# Shaping an antibody against an EscE family co-chaperone

A lysine, with its long hydrocarbon stem and charged tip, sat in a helical stretch of the target among both charged and nonpolar neighbours. That target was an EscE/YscE/SsaE family type III secretion system needle protein co-chaperone from Thalassomonas, and the binder was an antibody Fv.

Target sequence: MNNWLKIPMEHEISKDFNGQFIGRQKQVFMDRERKLKQQMACGGTAEQFRQLELEKQALAAALEVIDSVWNKLHQ

Starting heavy and light chains: VH: EVQLVESGGGLVQPGGSLRLSCAASGFTLRKYEMHWVRQAPGKGLEWVASIDGQLGSTSYADSVKGRFTISADTSKNTAYLQMNSLRAEDTAVYYCARENYVLDGDYVRYEPFAYWGQGTLVTVSS VL: DIQMTQSPSSLSASVGDRVTITCRASQSISNYLAWYQQKPGKAPKLLIYSTSNLQSGVPSRFSGSRSGTDFTLTISSLQPEDFATYYCQQEDIVTFRSTFGQGTKVEIK

Here is the predicted structure of the unmutated complex.
Amino acid sequence: MNNWLKIPMEHEISKDFNGQFIGRQKQVFMDRERKLKQQMACGGTAEQFRQLELEKQALAAALEVIDSVWNKLHQ
Amino acid sequence: EVQLVESGGGLVQPGGSLRLSCAASGFTLRKYEMHWVRQAPGKGLEWVASIDGQLGSTSYADSVKGRFTISADTSKNTAYLQMNSLRAEDTAVYYCARENYVLDGDYVRYEPFAYWGQGTLVTVSS
Amino acid sequence: DIQMTQSPSSLSASVGDRVTITCRASQSISNYLAWYQQKPGKAPKLLIYSTSNLQSGVPSRFSGSRSGTDFTLTISSLQPEDFATYYCQQEDIVTFRSTFGQGTKVEIK
């Protein structure tokens, strides 16, 4: 299972007025994105690829959620 | 069936701006990487930019970095290329293309640009 | 960035000839190298992906191979419809940038 995917609590985002907290979270996700693309490009088994696709979907969902919550709470 | 249709090309003065669109059909753009590739008259192919439809991460050729912005609107299934500070050397036919990694039986297959649009002409001239 | 040096820049050949086109990478790269065919006024058409794999619908007279940093497209017996310009293309999995060779025009002798 992927331990890198943790979506911050809404409470933590509400206190992030300068965006430093979500900036650090996004950098974690961007580092994982780079590794994911490399793993997918290197090939592998069909099962490994399906797992990478699921991981990519989870990463995309996490990025959408943290941006959406931050914008809602600080707009 | 998979189709890509570029639009938005035209004549523009140096220093001007233009926005190209690549309307996709027959597939969900979010699942793919979309690319812009250009070809100056009588010249070869030059890769310009890419965007991951799902993650939104981008890459740019050095010749356009800082002036061009690739984006995507997954709700409209469309990719865009915003071109600012245009120069005469940006004159070209601009193609959009689709890239993917797909399962082929038991193995992952890299599929580079199997699908291209028809191209849209951008002319930068005073 | 990785440079792809394609040679020759043009060649003249007759129907039935064996044609060989080479792309040399400026450094070691992955096998994610593709070959495209382009006819005047048309978008490029994918022929070969991942160095040696034939795209669906492409005739078996086309083949690709690799030796170190040299990648080769071969047309075993040139047909009239093969007169076109050919490009190689690679994607750098570290930077996610793509690079085309400058092209090889294959003309009727």

All structures and binding effects described here were predicted by computation, and none was measured. Residues are numbered sequentially along each chain, not by an antibody scheme.

## The heavy CDR-H2 and CDR-H3 loops

Once heavy S57G was introduced, predicted binding became neither tighter nor weaker. The mutation removed a small hydroxyl side chain from CDR-H2, but neither version could be placed reliably on the target. The starting design remained the current lead.

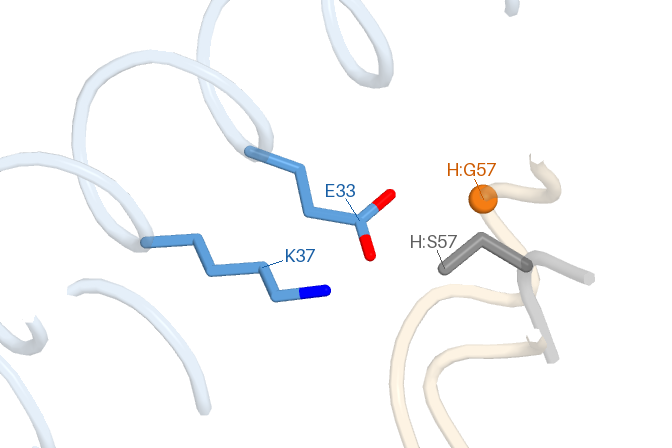
Heavy S57G is shown near target E33 and K37, with the old side chain gray, the new one orange and target residues blue. Dashes in these pictures mark polar contacts in a single prediction; a bond that most other predictions lack is treated as absent in the text.

With heavy G105P in place, the candidate was predicted to match the current lead. Proline restricts a backbone that glycine leaves flexible, yet this CDR-H3 change left the binding arrangement uncertain and was not kept.

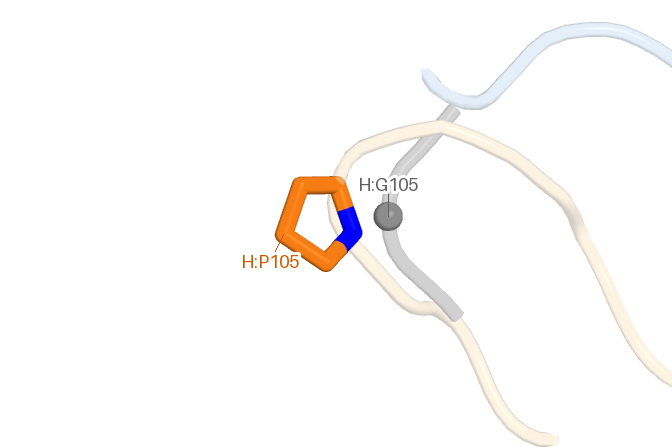
Heavy G105P is shown with no target residue close enough to draw.

Heavy Y101E amounted to a downgrade in predicted binding and was dropped. It exchanged an aromatic ring in CDR-H3 for a negative charge, though no trustworthy contacts were available to explain the loss.

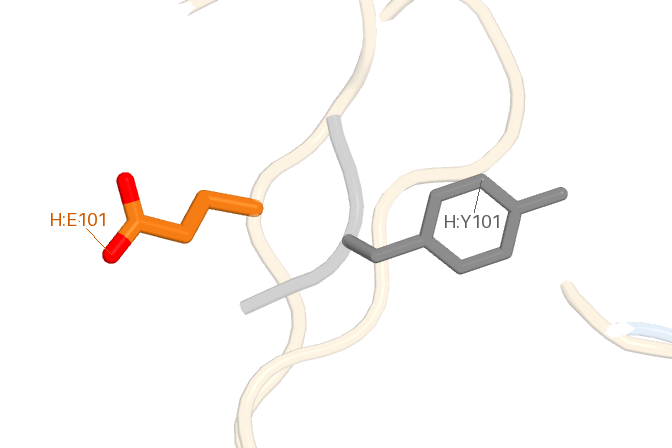
Heavy Y101E is shown with the old binder laid onto the new pose and no target residue near enough to draw.

Once heavy Y101F was introduced instead, computed binding stayed about level, and tyrosine was retained. The placement was still unresolved, but the contrast with glutamate suggested that the ring mattered more than its hydroxyl.

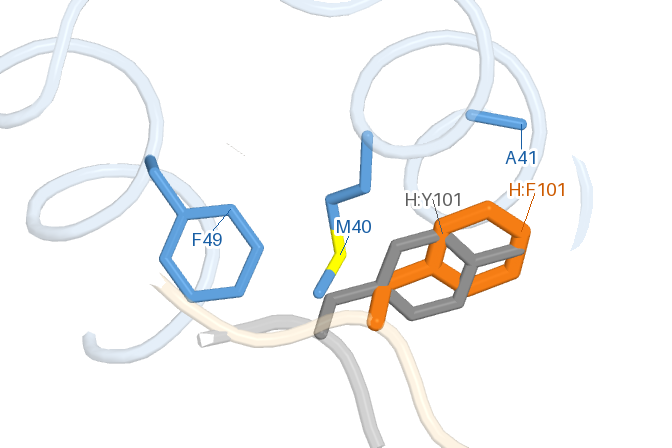
Heavy Y101F is shown with target M40, A41 and F49.

With heavy L103V in place, the candidate was predicted to outbind the current lead, and replaced it. The antibody could now be positioned on the target, although the valine made no consistent contact. Its shorter, beta-branched side chain may have favored a useful CDR-H3 shape.

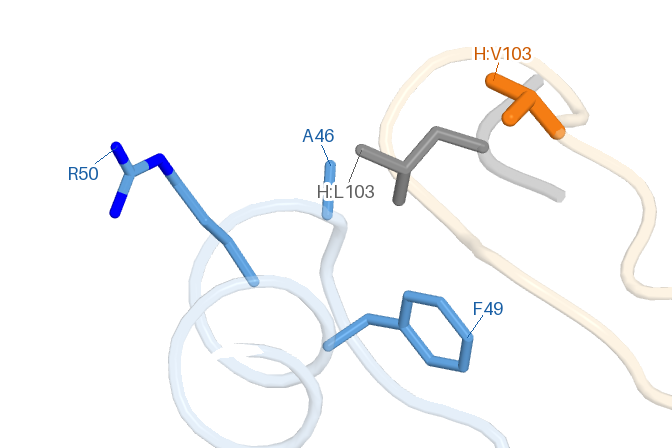
Heavy L103V is shown with target A46, F49 and R50.

Heavy D106S counted as a neutral mutation for predicted binding and was not kept. Both residues formed a backbone-to-backbone hydrogen bond with target A46. Such a bond does not use the side chain, which probably explained the tolerance.

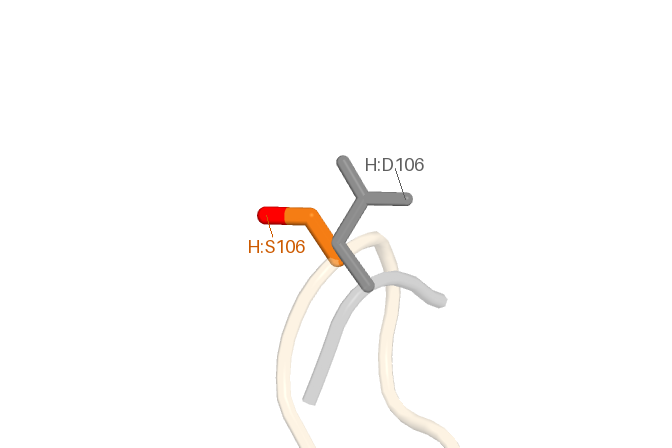
Heavy D106S is shown with no target residue within drawing range.

## Heavy position 55 and the CDR3 loops

Once heavy L55I was introduced, the candidate became a tighter binder in the model and took over as the current lead. In CDR-H2, leucine had rested against target E33, K56, L59 and A60. Isoleucine kept those neighbours and added target M30 and L63, suggesting that branching nearer the backbone fitted this patch of nonpolar groups and side-chain stems better. Elsewhere, heavy E99 gained a salt bridge with target K37.

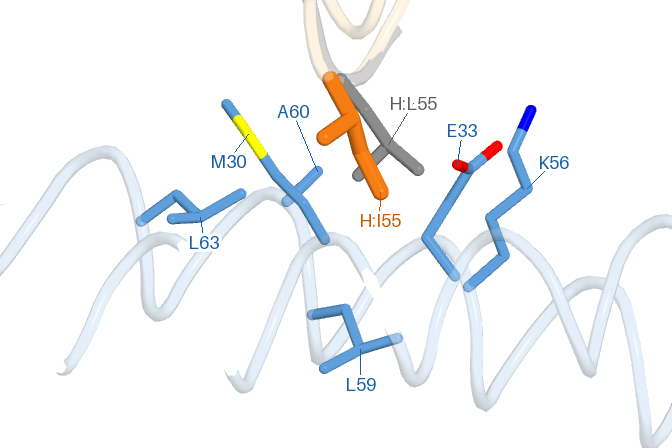
Heavy L55I is shown with target M30, E33, K56, L59, A60 and L63.

With heavy I55V and light I93L in place, the candidate was expected to outbind the current lead, and both mutations were carried forward. Valine, also beta-branched, gave up target L59 but preserved isoleucine's other contacts. In CDR-L3, light I93 had packed against target Q38, whereas leucine only grazed target Q38 and A41. Heavy D52 also settled against target E33, and heavy S57 against target R34. CDR-H2 may have seated more closely, but neither mutation could be credited alone.

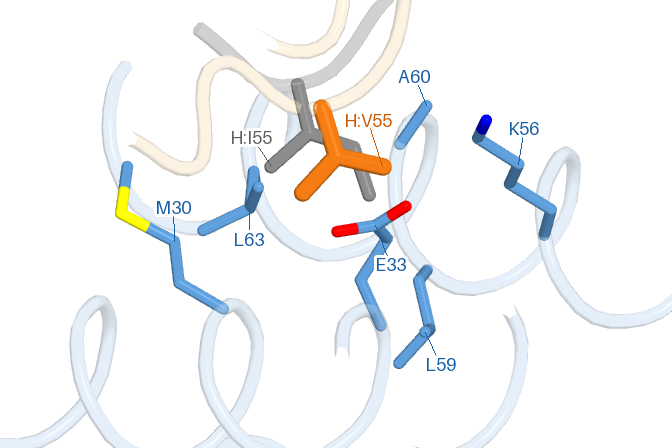
Heavy I55V is shown with target M30, E33, K56, L59, A60 and L63.

Heavy E111F with light V94D represented a large downgrade in predicted binding, and the pair was discarded. Heavy position 111 had no lasting target contact in either form, and light position 94 merely brushed target Q38 throughout. Heavy Y101 lost its packing against target M40, while heavy S57 reached target M30 and light E91 gained a salt bridge with target K37. Either mutation might have disturbed the loops indirectly, but the contacts did not explain so large a loss.

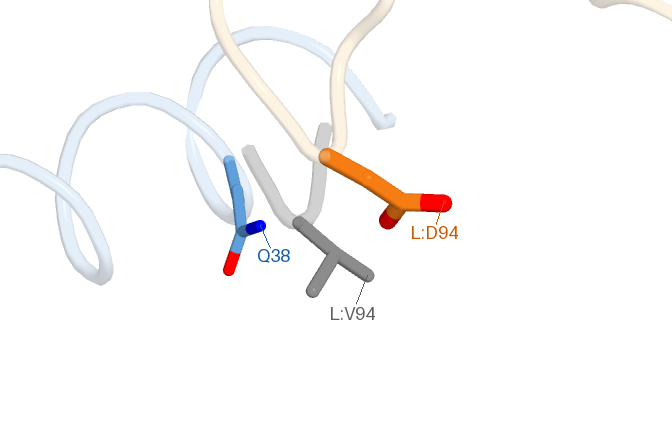
Light V94D is shown with target Q38.

## Charge and packing across the heavy loops

Once heavy D52T was introduced, the candidate became a weaker binder in the model and was set aside. The CDR-H2 aspartate had sat near the like charge of target E33 while forming a salt bridge with target K56. Threonine hydrogen-bonded to target E33 but gave up that bridge, and the bridge from heavy E33 to target R34 also disappeared. Heavy V55 left target K56 and A60, gaining target F29 and a backbone hydrogen bond to target E33, while heavy S57 met target M30. Relieving the repulsion apparently did not repay the lost charge pairs.

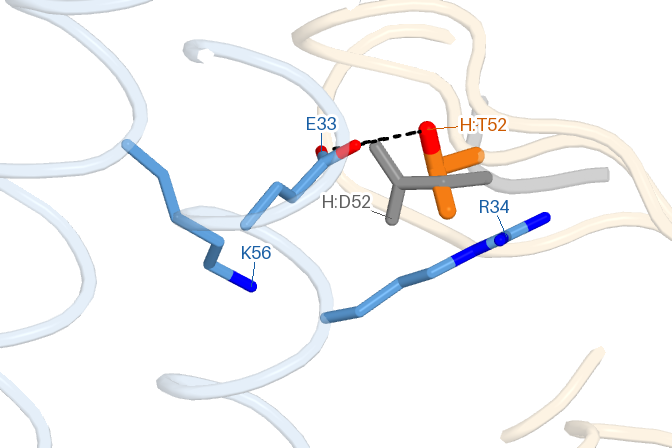
Heavy D52T is shown with target E33, R34 and K56.

With heavy R109Y in place, the candidate appeared to match the current lead in computed binding and was not adopted. Neither CDR-H3 residue engaged the target steadily, and a new salt bridge from heavy R30 to target E64 brought no evident benefit.

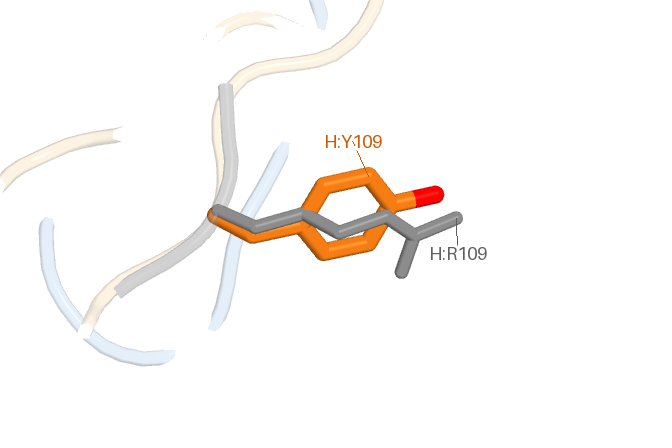
Heavy R109Y is shown with no target residue close enough to draw.

Heavy V55I with heavy E111F amounted to a steep downgrade in predicted binding, so neither was kept. Isoleucine regained target L59, position 111 still had no stable target partner, and light E91 bridged to target K37. However, heavy E33 lost its bridge to target R34, and heavy D52 and S57 lost their packing against target E33 and R34, respectively. Heavy E111F had now featured in two large losses, which made it a suspect, although it was never tested alone.

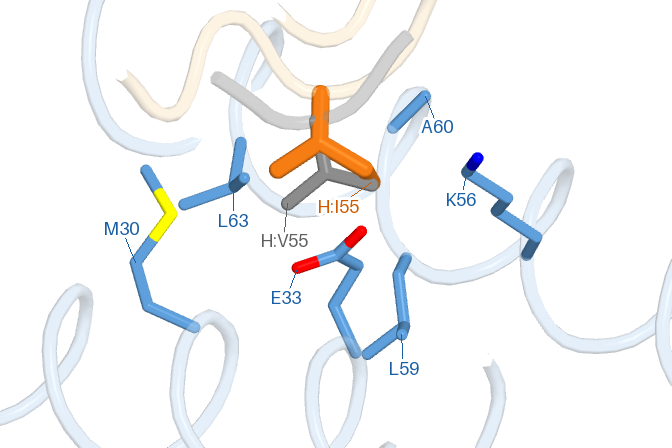
Heavy V55I is shown with target M30, E33, K56, L59, A60 and L63.

Once heavy V55L and heavy Y107W were introduced, predicted binding became far weaker, and the current lead stood. Leucine recovered target L59 but lost target M30 and L63. In CDR-H3, tyrosine had lain against target G44 and T45, whereas the larger tryptophan lay against target G43 and G44. The heavy E33 bridge to target R34 vanished, as did packing of heavy D52 against target E33 and heavy Q54 against target K56. Added bulk at either position may have unseated the loops.

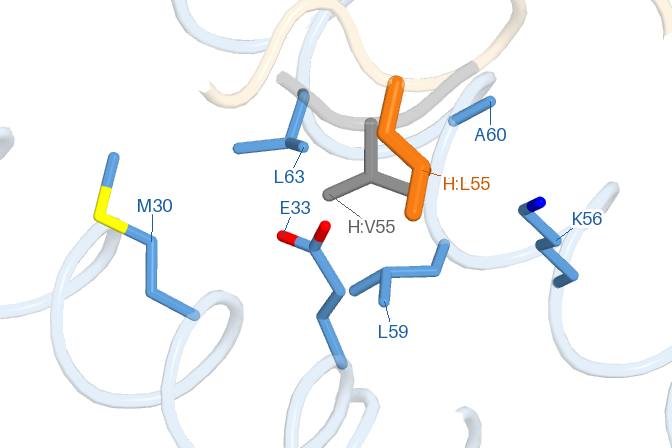
Heavy V55L is shown with target M30, E33, K56, L59, A60 and L63.

With heavy Q54L in place, the candidate was predicted to bind about as well as the current lead, so glutamine stayed. Both residues leaned on target K56, Q57 and A60, suggesting that this CDR-H2 contact did not need the amide. Heavy R30 again gained a salt bridge with target E64.

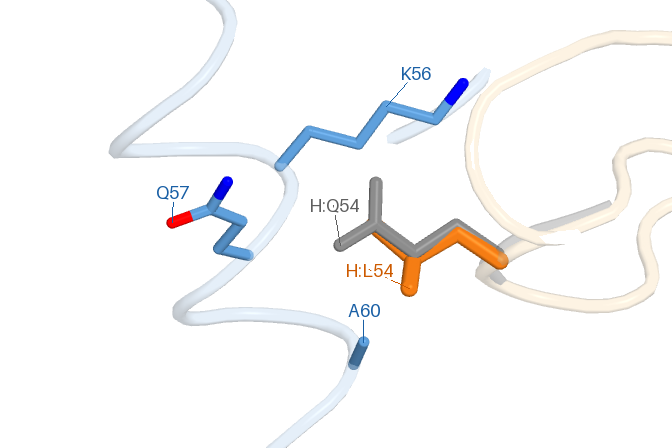
Heavy Q54L is shown with target K56, Q57 and A60.

Heavy E33R with heavy D106L counted as a severe downgrade in computed binding and was rejected. The CDR-H1 glutamate had formed salt bridges with target R34 and K37. Arginine paired with target E33 instead and brought positive charge close to target K37. Heavy V55 lost target M30 and heavy S57 lost target R34, although light E91 gained a bridge to target K37. Heavy L106 preserved the backbone bond to target A46, so the charge reversal seemed the likelier cause, without having been isolated.

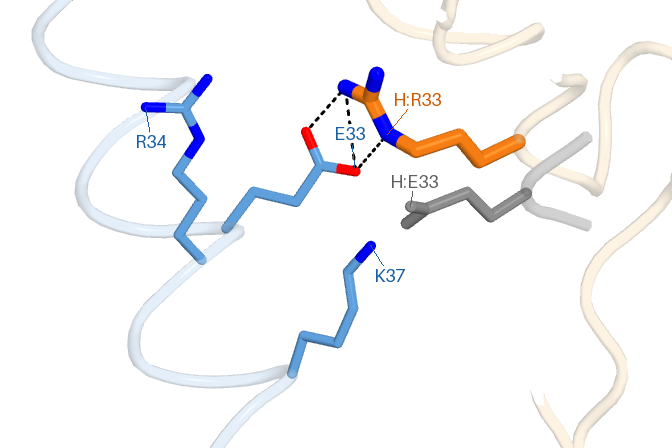
Heavy E33R is shown with target E33, R34 and K37.

## The whole interface

The best design carried heavy L55V, heavy L103V and light I93L. It was predicted to bind far better than the start, with moderate confidence in its modelled interface.

Final heavy and light chains: VH: EVQLVESGGGLVQPGGSLRLSCAASGFTLRKYEMHWVRQAPGKGLEWVASIDGQVGSTSYADSVKGRFTISADTSKNTAYLQMNSLRAEDTAVYYCARENYVVDGDYVRYEPFAYWGQGTLVTVSS VL: DIQMTQSPSSLSASVGDRVTITCRASQSISNYLAWYQQKPGKAPKLLIYSTSNLQSGVPSRFSGSRSGTDFTLTISSLQPEDFATYYCQQEDLVTFRSTFGQGTKVEIK

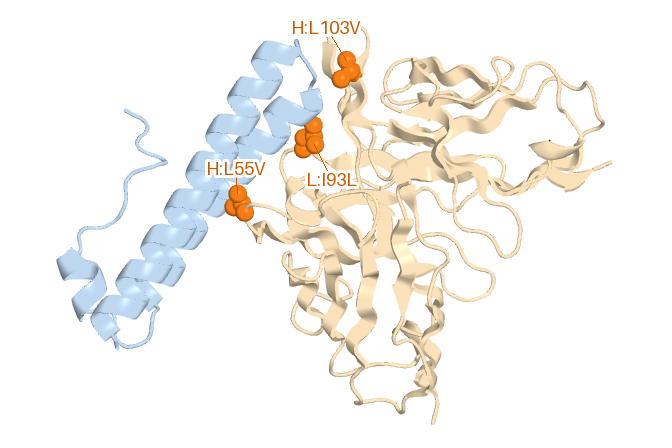
The final complex is shown with the target pale blue, the binder pale orange and side chains that differ from the start as orange spheres.

The predictions favored acidic partners for the target's positive charges: heavy E33 for target R34 and K37, heavy E99 for target K37, and heavy D52 for target K56. Aromatic residues also surrounded target K37, with heavy Y110 and light F96 packed against it and heavy Y101 hydrogen-bonded to it while resting on target M40 and F49. At heavy position 55, the preference was for a compact, beta-branched nonpolar side chain reaching target M30 and L63.

Around the target's loop, heavy D106 and V108 made backbone hydrogen bonds to target A46 and G44, respectively. Heavy Y107 covered target G44 and T45, and light Y32 hydrogen-bonded to the backbone of target A41 and C42. Heavy positions 54, 106 and 109 each tolerated a substitution. The predictions argued against threonine at heavy 52, leucine at heavy 55 and glutamate at heavy 101. Less certainly, because they were tried only in pairs, they also disfavored heavy E33R, Y107W and E111F, and light V94D.